The binder covers a patch on a C-type lectin domain-containing protein from Strongyloidea, where a largely helical stretch, rich in acidic side chains, lies beside loops and a strand. The binder is an antibody Fv with a heavy chain (HC) and a light chain (LC). Every structure and binding effect described here is computed, not measured.

Target sequence: MTVYSTCLAFSVYFGTVANQENFADAEDECMRIGGHLPSISNAFENAAVQNAVQKLLGTNFGGKIIIGYSNLMNKGFTWSDGNPSKYTNWAPGEPVTAVGGVAWMDFLTGWWNTAAPLATSHFICALPSHRINC

Starting binder: VH: QVQLQQSGAELVRPGTSVKVSCKASGYGVNSTGFEWIKQRPGQGLEWIGVIFPYEDKINYNEKFRVKATLTADKSSSTAYMQLSSLTSDDSAVYFCARKLLHYWGQGTLVTVSA VL: DIVMTQAAPSVPVTPGESVSISCRSSKSLKPGYFGYLLFWFLQRPGQSPQVLIYRTSNRFSGVPDRFSGSGSGTAFTLRISRVEAEDVGVYYCMQSQGTLSTFGSGTRLEIK

Structure prediction before any mutation:
Amino acid sequence: MTVYSTCLAFSVYFGTVANQENFADAEDECMRIGGHLPSISNAFENAAVQNAVQKLLGTNFGGKIIIGYSNLMNKGFTWSDGNPSKYTNWAPGEPVTAVGGVAWMDFLTGWWNTAAPLATSHFICALPSHRINC
Amino acid sequence: QVQLQQSGAELVRPGTSVKVSCKASGYGVNSTGFEWIKQRPGQGLEWIGVIFPYEDKINYNEKFRVKATLTADKSSSTAYMQLSSLTSDDSAVYFCARKLLHYWGQGTLVTVSA
Amino acid sequence: DIVMTQAAPSVPVTPGESVSISCRSSKSLKPGYFGYLLFWFLQRPGQSPQVLIYRTSNRFSGVPDRFSGSGSGTAFTLRISRVEAEDVGVYYCMQSQGTLSTFGSGTRLEIK
Repeated sequence: MTVYSTCLAFSVYFGTVANQENFADAEDECMRIGGHLPSISNAFENAAVQNAVQKLLGTNFGGKIIIGYSNLMNKGFTWSDGNPSKYTNWAPGEPVTAVGGVAWMDFLTGWWNTAAPLATSHFICALPSHRINC
Repeated sequence: QVQLQQSGAELVRPGTSVKVSCKASGYGVNSTGFEWIKQRPGQGLEWIGVIFPYEDKINYNEKFRVKATLTADKSSSTAYMQLSSLTSDDSAVYFCARKLLHYWGQGTLVTVSA
Repeated sequence: DIVMTQAAPSVPVTPGESVSISCRSSKSLKPGYFGYLLFWFLQRPGQSPQVLIYRTSNRFSGVPDRFSGSGSGTAFTLRISRVEAEDVGVYYCMQSQGTLSTFGSGTRLEIK
């Protein structure tokens, strides 16, 4: 492995318990700071988001946050940051499309549930970190 | 609804500094950034920048990066803009706004006069 | 830097008619997940600006359905059908792509 030719980028998370929005407005806010609502490509990333939520928001705010997964573009569920990943972590019985077209994560369990597009909740933003090994 | 109350009009001398405040109140104070906008008399709107107090981020229009300094106090939900080295070109109404410019303050008139 | 241009500094209109106000960007805007972060504001005389349209085509709460927005890339349009006297004022577009925002030069709507 050639360290000089390899750069690794990791997400840095930002959030505050004072901030509650619907999916679209939350995504807009994340873009204003140079990021997106989190996308999740595997179980490790799911756990990383759970840990970031606990660190940034604490545990007393009601347990669910918005993640960047939605069916609002009428093309099935897609990630708002363009991540092509097909990974999901839906709770048993989800997704329930009659409820809505956006995904929320229960940060305690890591399971995802659908929610109505205009429903509001807390969220964190994922930004690209500084590259490591550059 | 979020309400934004700005500090009162300022009459100041060239070469000095002035600090304008914008206090947010009401339900929905969980919105994020404080935007600042300049409007000279009879002129259009110019975006100065935005401060995100909870994310510790500030984005400036490069035109204003030296002229304006944005700060905030999270405990009081108040944002501040300091304008330095004032000239007559800085005479304007300055607005604050929040939630992607959905909520606007009443504006603060700054008049720079010798 | 992205410059937003509103070519018409004023547009006269007869009440009841429809009008379109144009806004053009110096660079092709890149859409977010829900489209372009392109906004329209109205500033009535003596008032603070108010948002009419966000994300190119979405009306803000309380904005009449006679206001509509459209566009893509470099060219964006605000359409006002059945103009009323209360629509008089200056209309500004604004782009907020990425971390910076830029207002257009403004278009004054005047009743003939």

Numbering runs sequentially along each chain. Binder residues are marked HC or LC, and unmarked residues belong to the target. Each step mutates the reference, the best design so far, which at first is the starting binder.

Step 1 puts valine in place of HC Thr32, which rests against Glu29, and tyrosine in place of LC Ser101, which grazes Arg32. With both in place, the binder is predicted to bind far worse, and the pair is dropped. No reliable bound structure emerges. Tyrosine may crowd Arg32, but the two effects cannot be separated.

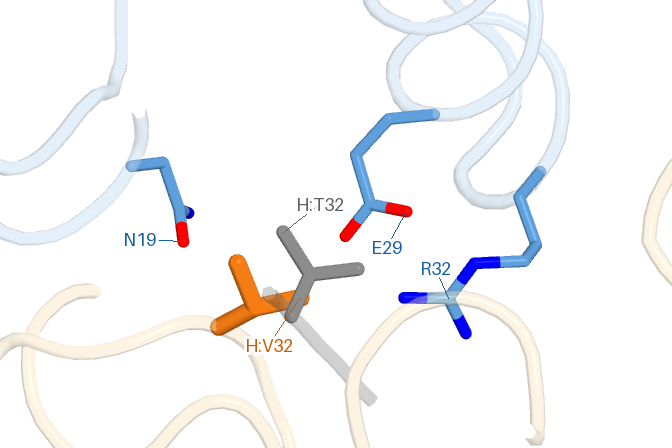
Valine (orange) in place of HC Thr32 (gray), with target Asn19, Glu29 and Arg32 in blue. These views use one predicted model apiece and draw its polar contacts as dashes; the discussion ignores those that don't recur across predictions.

Step 2 tries valine in place of LC Tyr33 and tyrosine in place of LC Ser96. LC Tyr33 lies against Phe23, Met73 and Ser80 and hydrogen-bonds to Ser70 and Thr78, while the serine hydrogen-bonds to Arg32. Predicted binding trails far behind that of the reference, which stays. The variant cannot be placed with confidence. Valine lacks tyrosine's reach and hydroxyl, though added bulk near Arg32 could also hurt.

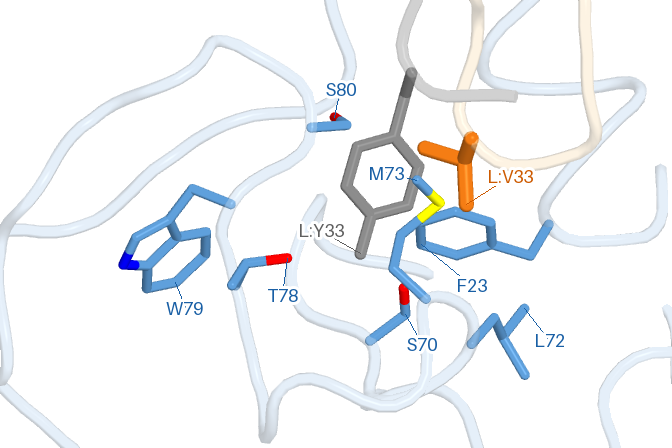
Valine in place of LC Tyr33, near Phe23, Ser70, Met73 and Thr78.

Step 3 uses tryptophan in place of HC Phe52, which contacts Arg32 and Ile33, and glutamate in place of LC Arg55, which forms salt bridges with Asp25 and Asp28. In short, expect far worse binding, so neither is kept. There is no dependable complex to inspect, but repulsion between glutamate and the aspartates is a likely contributor.

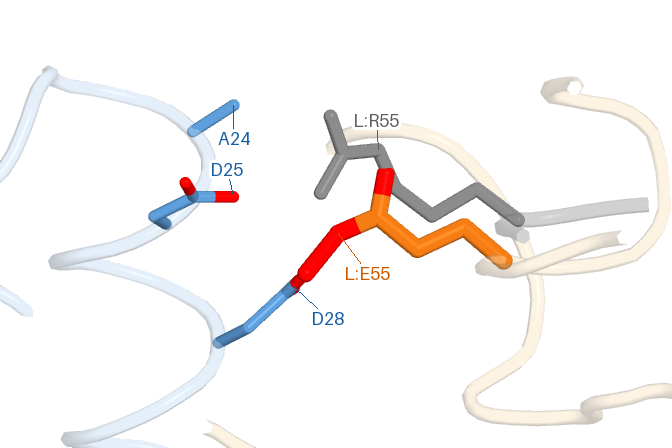
Glutamate in place of LC Arg55, with Ala24, Asp25 and Asp28.

Step 4 makes a single mutation, histidine in place of LC Tyr33, the ring that meets Phe23 and the loop residues around Met73. Built into the reference, it greatly loosens predicted binding and is discarded. No trustworthy pose results. Histidine is aromatic and polar, but probably too short to make tyrosine's hydrogen bonds.

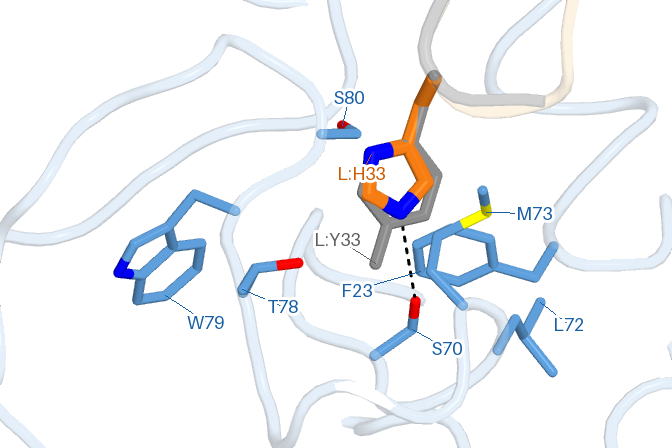
Histidine in place of LC Tyr33, near Phe23, Ser70, Thr78 and Ser80.

Step 5 puts leucine in place of HC Thr32, which touches Glu29, and serine in place of HC Asn59, which hydrogen-bonds to the Arg32 backbone. With these mutations, the binder is predicted to bind better, and it becomes the reference. Leucine only brushes Glu29 and serine holds no lasting contact, so the contacts do not explain the gain.

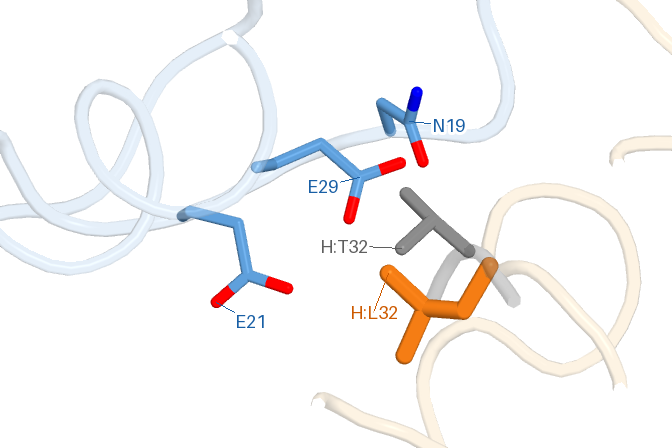
Leucine in place of HC Thr32, with Asn19, Glu21 and Glu29.

Step 6 combines lysine in place of HC Ser31 with aspartate in place of LC Tyr33. The serine touches Ala18 and hydrogen-bonds to Asn19, and the tyrosine's contacts now include Trp79. Computed binding falls far below that of the reference, and both mutations are set aside. The binder's position is uncertain. Trading a large ring for a short, charged side chain is plausibly costly, although lysine may contribute.

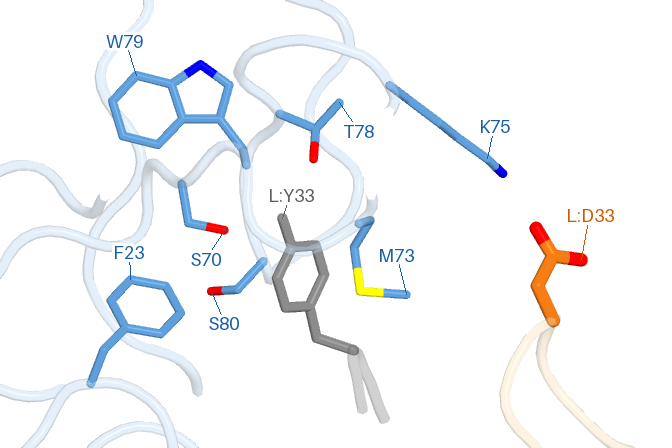
Aspartate in place of LC Tyr33, laid onto the earlier design's pose, with Phe23, Met73, Lys75 and Trp79.

Step 7 tries leucine in place of LC Tyr33, the partner of Ser70 and Thr78, and proline in place of LC Thr99, which touches Ile33 and hydrogen-bonds to Arg32 through its own backbone. The prediction, briefly, is far worse binding, and the reference stands. No convincing complex is found. Leucine's side chain cannot hydrogen-bond, and proline may distort the binder loop facing Arg32.

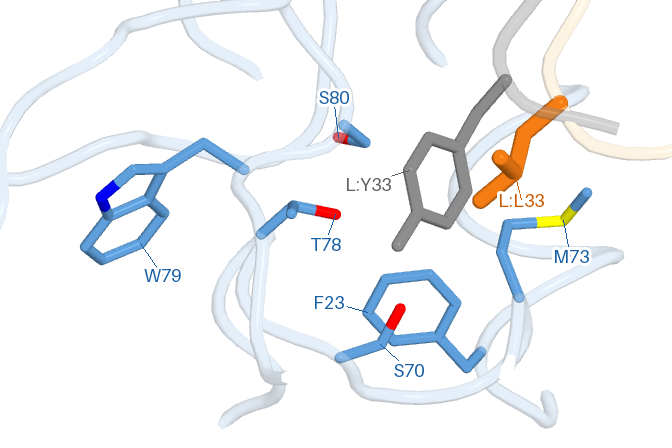
Leucine in place of LC Tyr33, near Phe23, Ser70, Met73 and Thr78.

Step 8 puts isoleucine in place of HC Glu55, which leans on Phe14 in the target's strand. Introduced into the reference, the mutation tightens predicted binding and is carried forward. Isoleucine meets both Phe14 and Ile33, and this hydrophobic patch probably suits it better than a carboxylate. The gain comes even though HC Lys57 leaves Phe14 and LC Ser96 loses its hydrogen bond to Arg32.

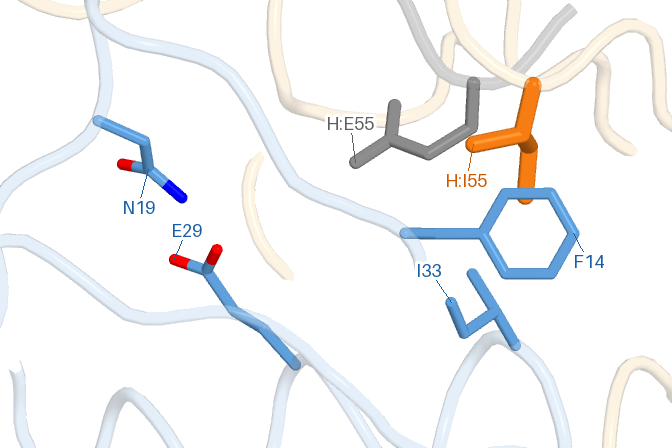
Isoleucine in place of HC Glu55, with Phe14, Asn19, Glu29 and Ile33.

Step 9 uses aspartate in place of HC Glu35, salt-bridged to Arg32, and tryptophan in place of HC Val50, which skims the same arginine. With both present, the binder is expected to bind about the same, so the reference is unchanged. Aspartate keeps the bridge, tryptophan reaches Ile33, and LC Ser96 regains its hydrogen bond. However, Arg32 loses contact with HC Phe52 and its bonds to the LC Gly98 and LC Thr99 backbone, so gains and losses may cancel.

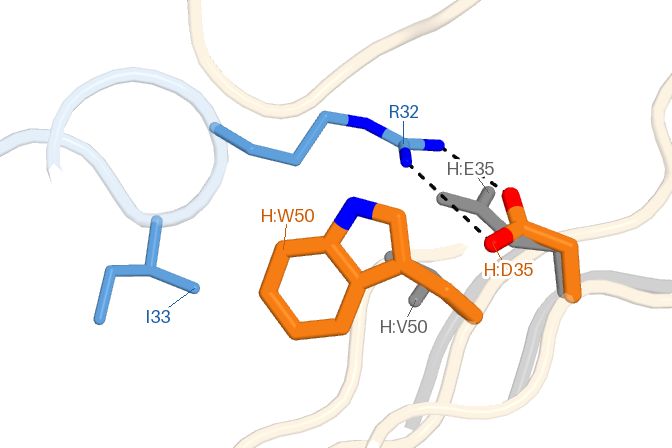
Aspartate in place of HC Glu35 and tryptophan in place of HC Val50, with Arg32 and Ile33.

Step 10 puts leucine in place of HC Lys57, which hydrogen-bonds to the Ile33 backbone, and isoleucine in place of LC Ser96, which only grazes Arg32. Modelled binding surpasses that of the reference, and both mutations are kept. Isoleucine settles against Arg32, while leucine just reaches Ile33. Elsewhere, LC Tyr33 adds packing against Ser70, and HC Tyr54 leaves Thr16. Nonpolar contact around Arg32 and Ile33 may help, but neither mutation can be credited alone.

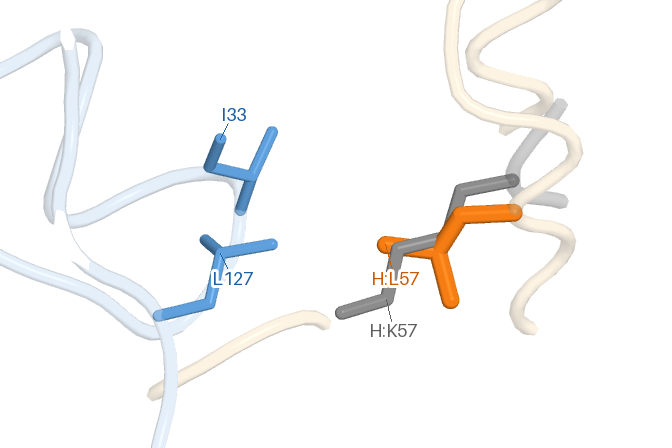
Leucine in place of HC Lys57, with Ile33 and Leu127.

Step 11 tries threonine in place of HC Asn30, which has no persistent target contact in the reference. In short, little change in binding is expected, and asparagine stays. Threonine brushes Thr16, Ala18 and Asn19, probably too lightly to matter.

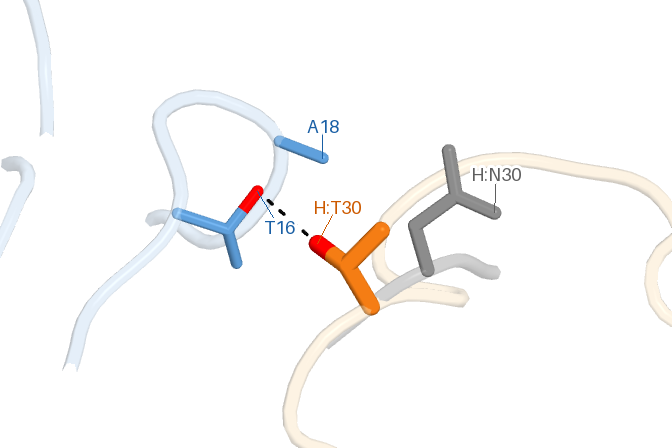
Threonine in place of HC Asn30, with Thr16 and Ala18.

Step 12 puts threonine in place of HC Leu32, which lightly touches Asn19 and Glu29, and serine in place of LC Phe34, which sits against Phe23, Ala24, Leu72 and Met73. Engineered into the reference, the pair sharply loosens predicted binding and is dropped. Threonine grazes Glu29, and serine only skims Ala24 and Leu72. LC Leu37 also loses Met31, and LC Thr99 loses Ile33. Uncovering the hydrophobic patch is the likelier cause, although the HC mutation also undoes part of step 5.

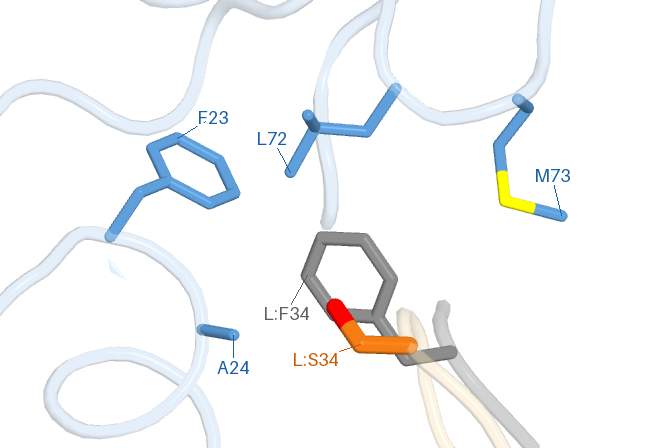
Serine in place of LC Phe34, with Phe23, Ala24, Leu72 and Met73.

Step 13 pairs leucine in place of LC Tyr33 with alanine in place of LC Ser101. The tyrosine now bonds to both backbone and side chain of Ser70 and Thr78, and the serine hydrogen-bonds to Arg32. So mutated, the binder is predicted to bind worse, and the reference remains. Leucine touches only Met73 and Ser80, and alanine scarcely reaches Arg32. LC Phe34 trades Met73 for Glu27, and LC Arg55 picks up Ala24. The missing ring and hydrogen bonds probably outweigh these new contacts.

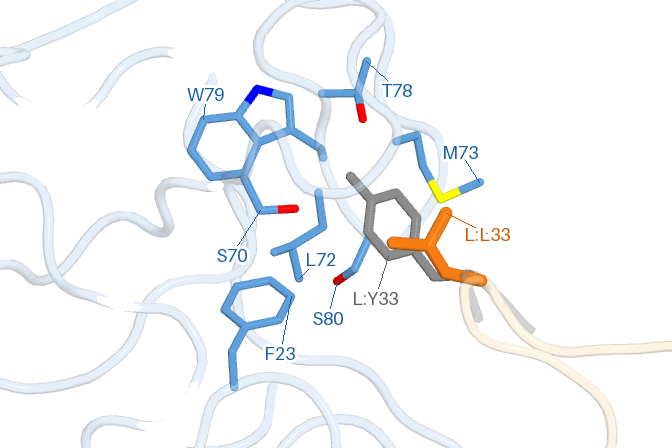
Leucine in place of LC Tyr33, with Ser70, Met73, Thr78 and Ser80.

Step 14 combines aspartate in place of LC Lys30, which has no stable target contact, with alanine in place of LC Ser101, the hydrogen-bond partner of Arg32. Predicted binding resembles that of the reference, which is retained. Aspartate finds no steady partner, alanine grazes Arg32, and HC Leu57 settles onto Ile33. The serine's bond therefore seems dispensable, which points to the tyrosine as the main loss in step 13.

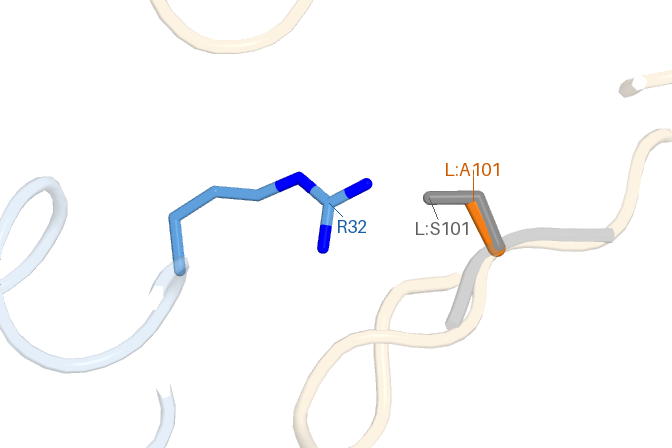
Alanine in place of LC Ser101, beside Arg32.

The best design overall comes from step 10 and is predicted to bind far better than the start, with a confidently modelled interface. It carries leucine in place of HC Thr32, isoleucine in place of HC Glu55, leucine in place of HC Lys57, serine in place of HC Asn59 and isoleucine in place of LC Ser96.

Final binder: VH: QVQLQQSGAELVRPGTSVKVSCKASGYGVNSLGFEWIKQRPGQGLEWIGVIFPYIDLISYNEKFRVKATLTADKSSSTAYMQLSSLTSDDSAVYFCARKLLHYWGQGTLVTVSA VL: DIVMTQAAPSVPVTPGESVSISCRSSKSLKPGYFGYLLFWFLQRPGQSPQVLIYRTSNRFSGVPDRFSGSGSGTAFTLRISRVEAEDVGVYYCMQIQGTLSTFGSGTRLEIK

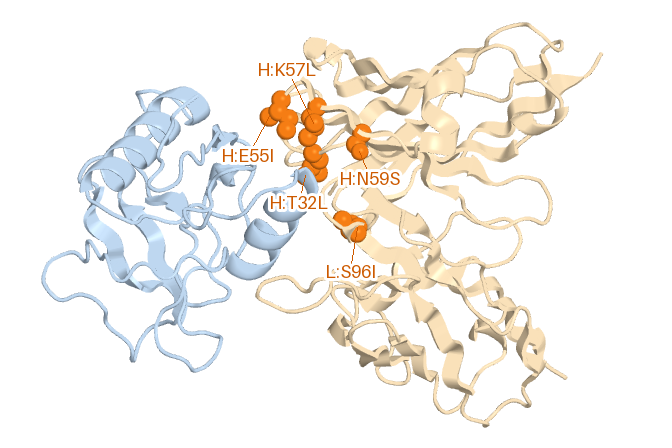
The final complex, with the target pale blue, the binder pale orange and side chains that differ from the start as orange spheres.

Against this target, the predictions favor aromatic rings over Phe23 and the neighboring loop: tyrosine at LC 33, for both packing and hydrogen bonds, and phenylalanine at LC 34. They favor keeping complementary charges, with LC Arg55 facing Asp25 and Asp28, HC Lys99 facing Glu21, and an acid at HC 35 facing Arg32. In the best model, HC Phe52, HC Leu100 and LC Ile96 surround that arginine with nonpolar side chains, while the backbone of LC 98 and LC 99 hydrogen-bonds to it. Beside Phe14 and Ile33, a hydrophobic residue such as isoleucine is preferred at HC 55.

The clearest thing to avoid is replacing LC Tyr33, since every variant lacking it is predicted to bind less well. On the weaker evidence of paired mutations, the predictions also discourage a small polar residue at LC 34, an acid at LC 55, tyrosine at LC 96 or LC 101, and proline at LC 99.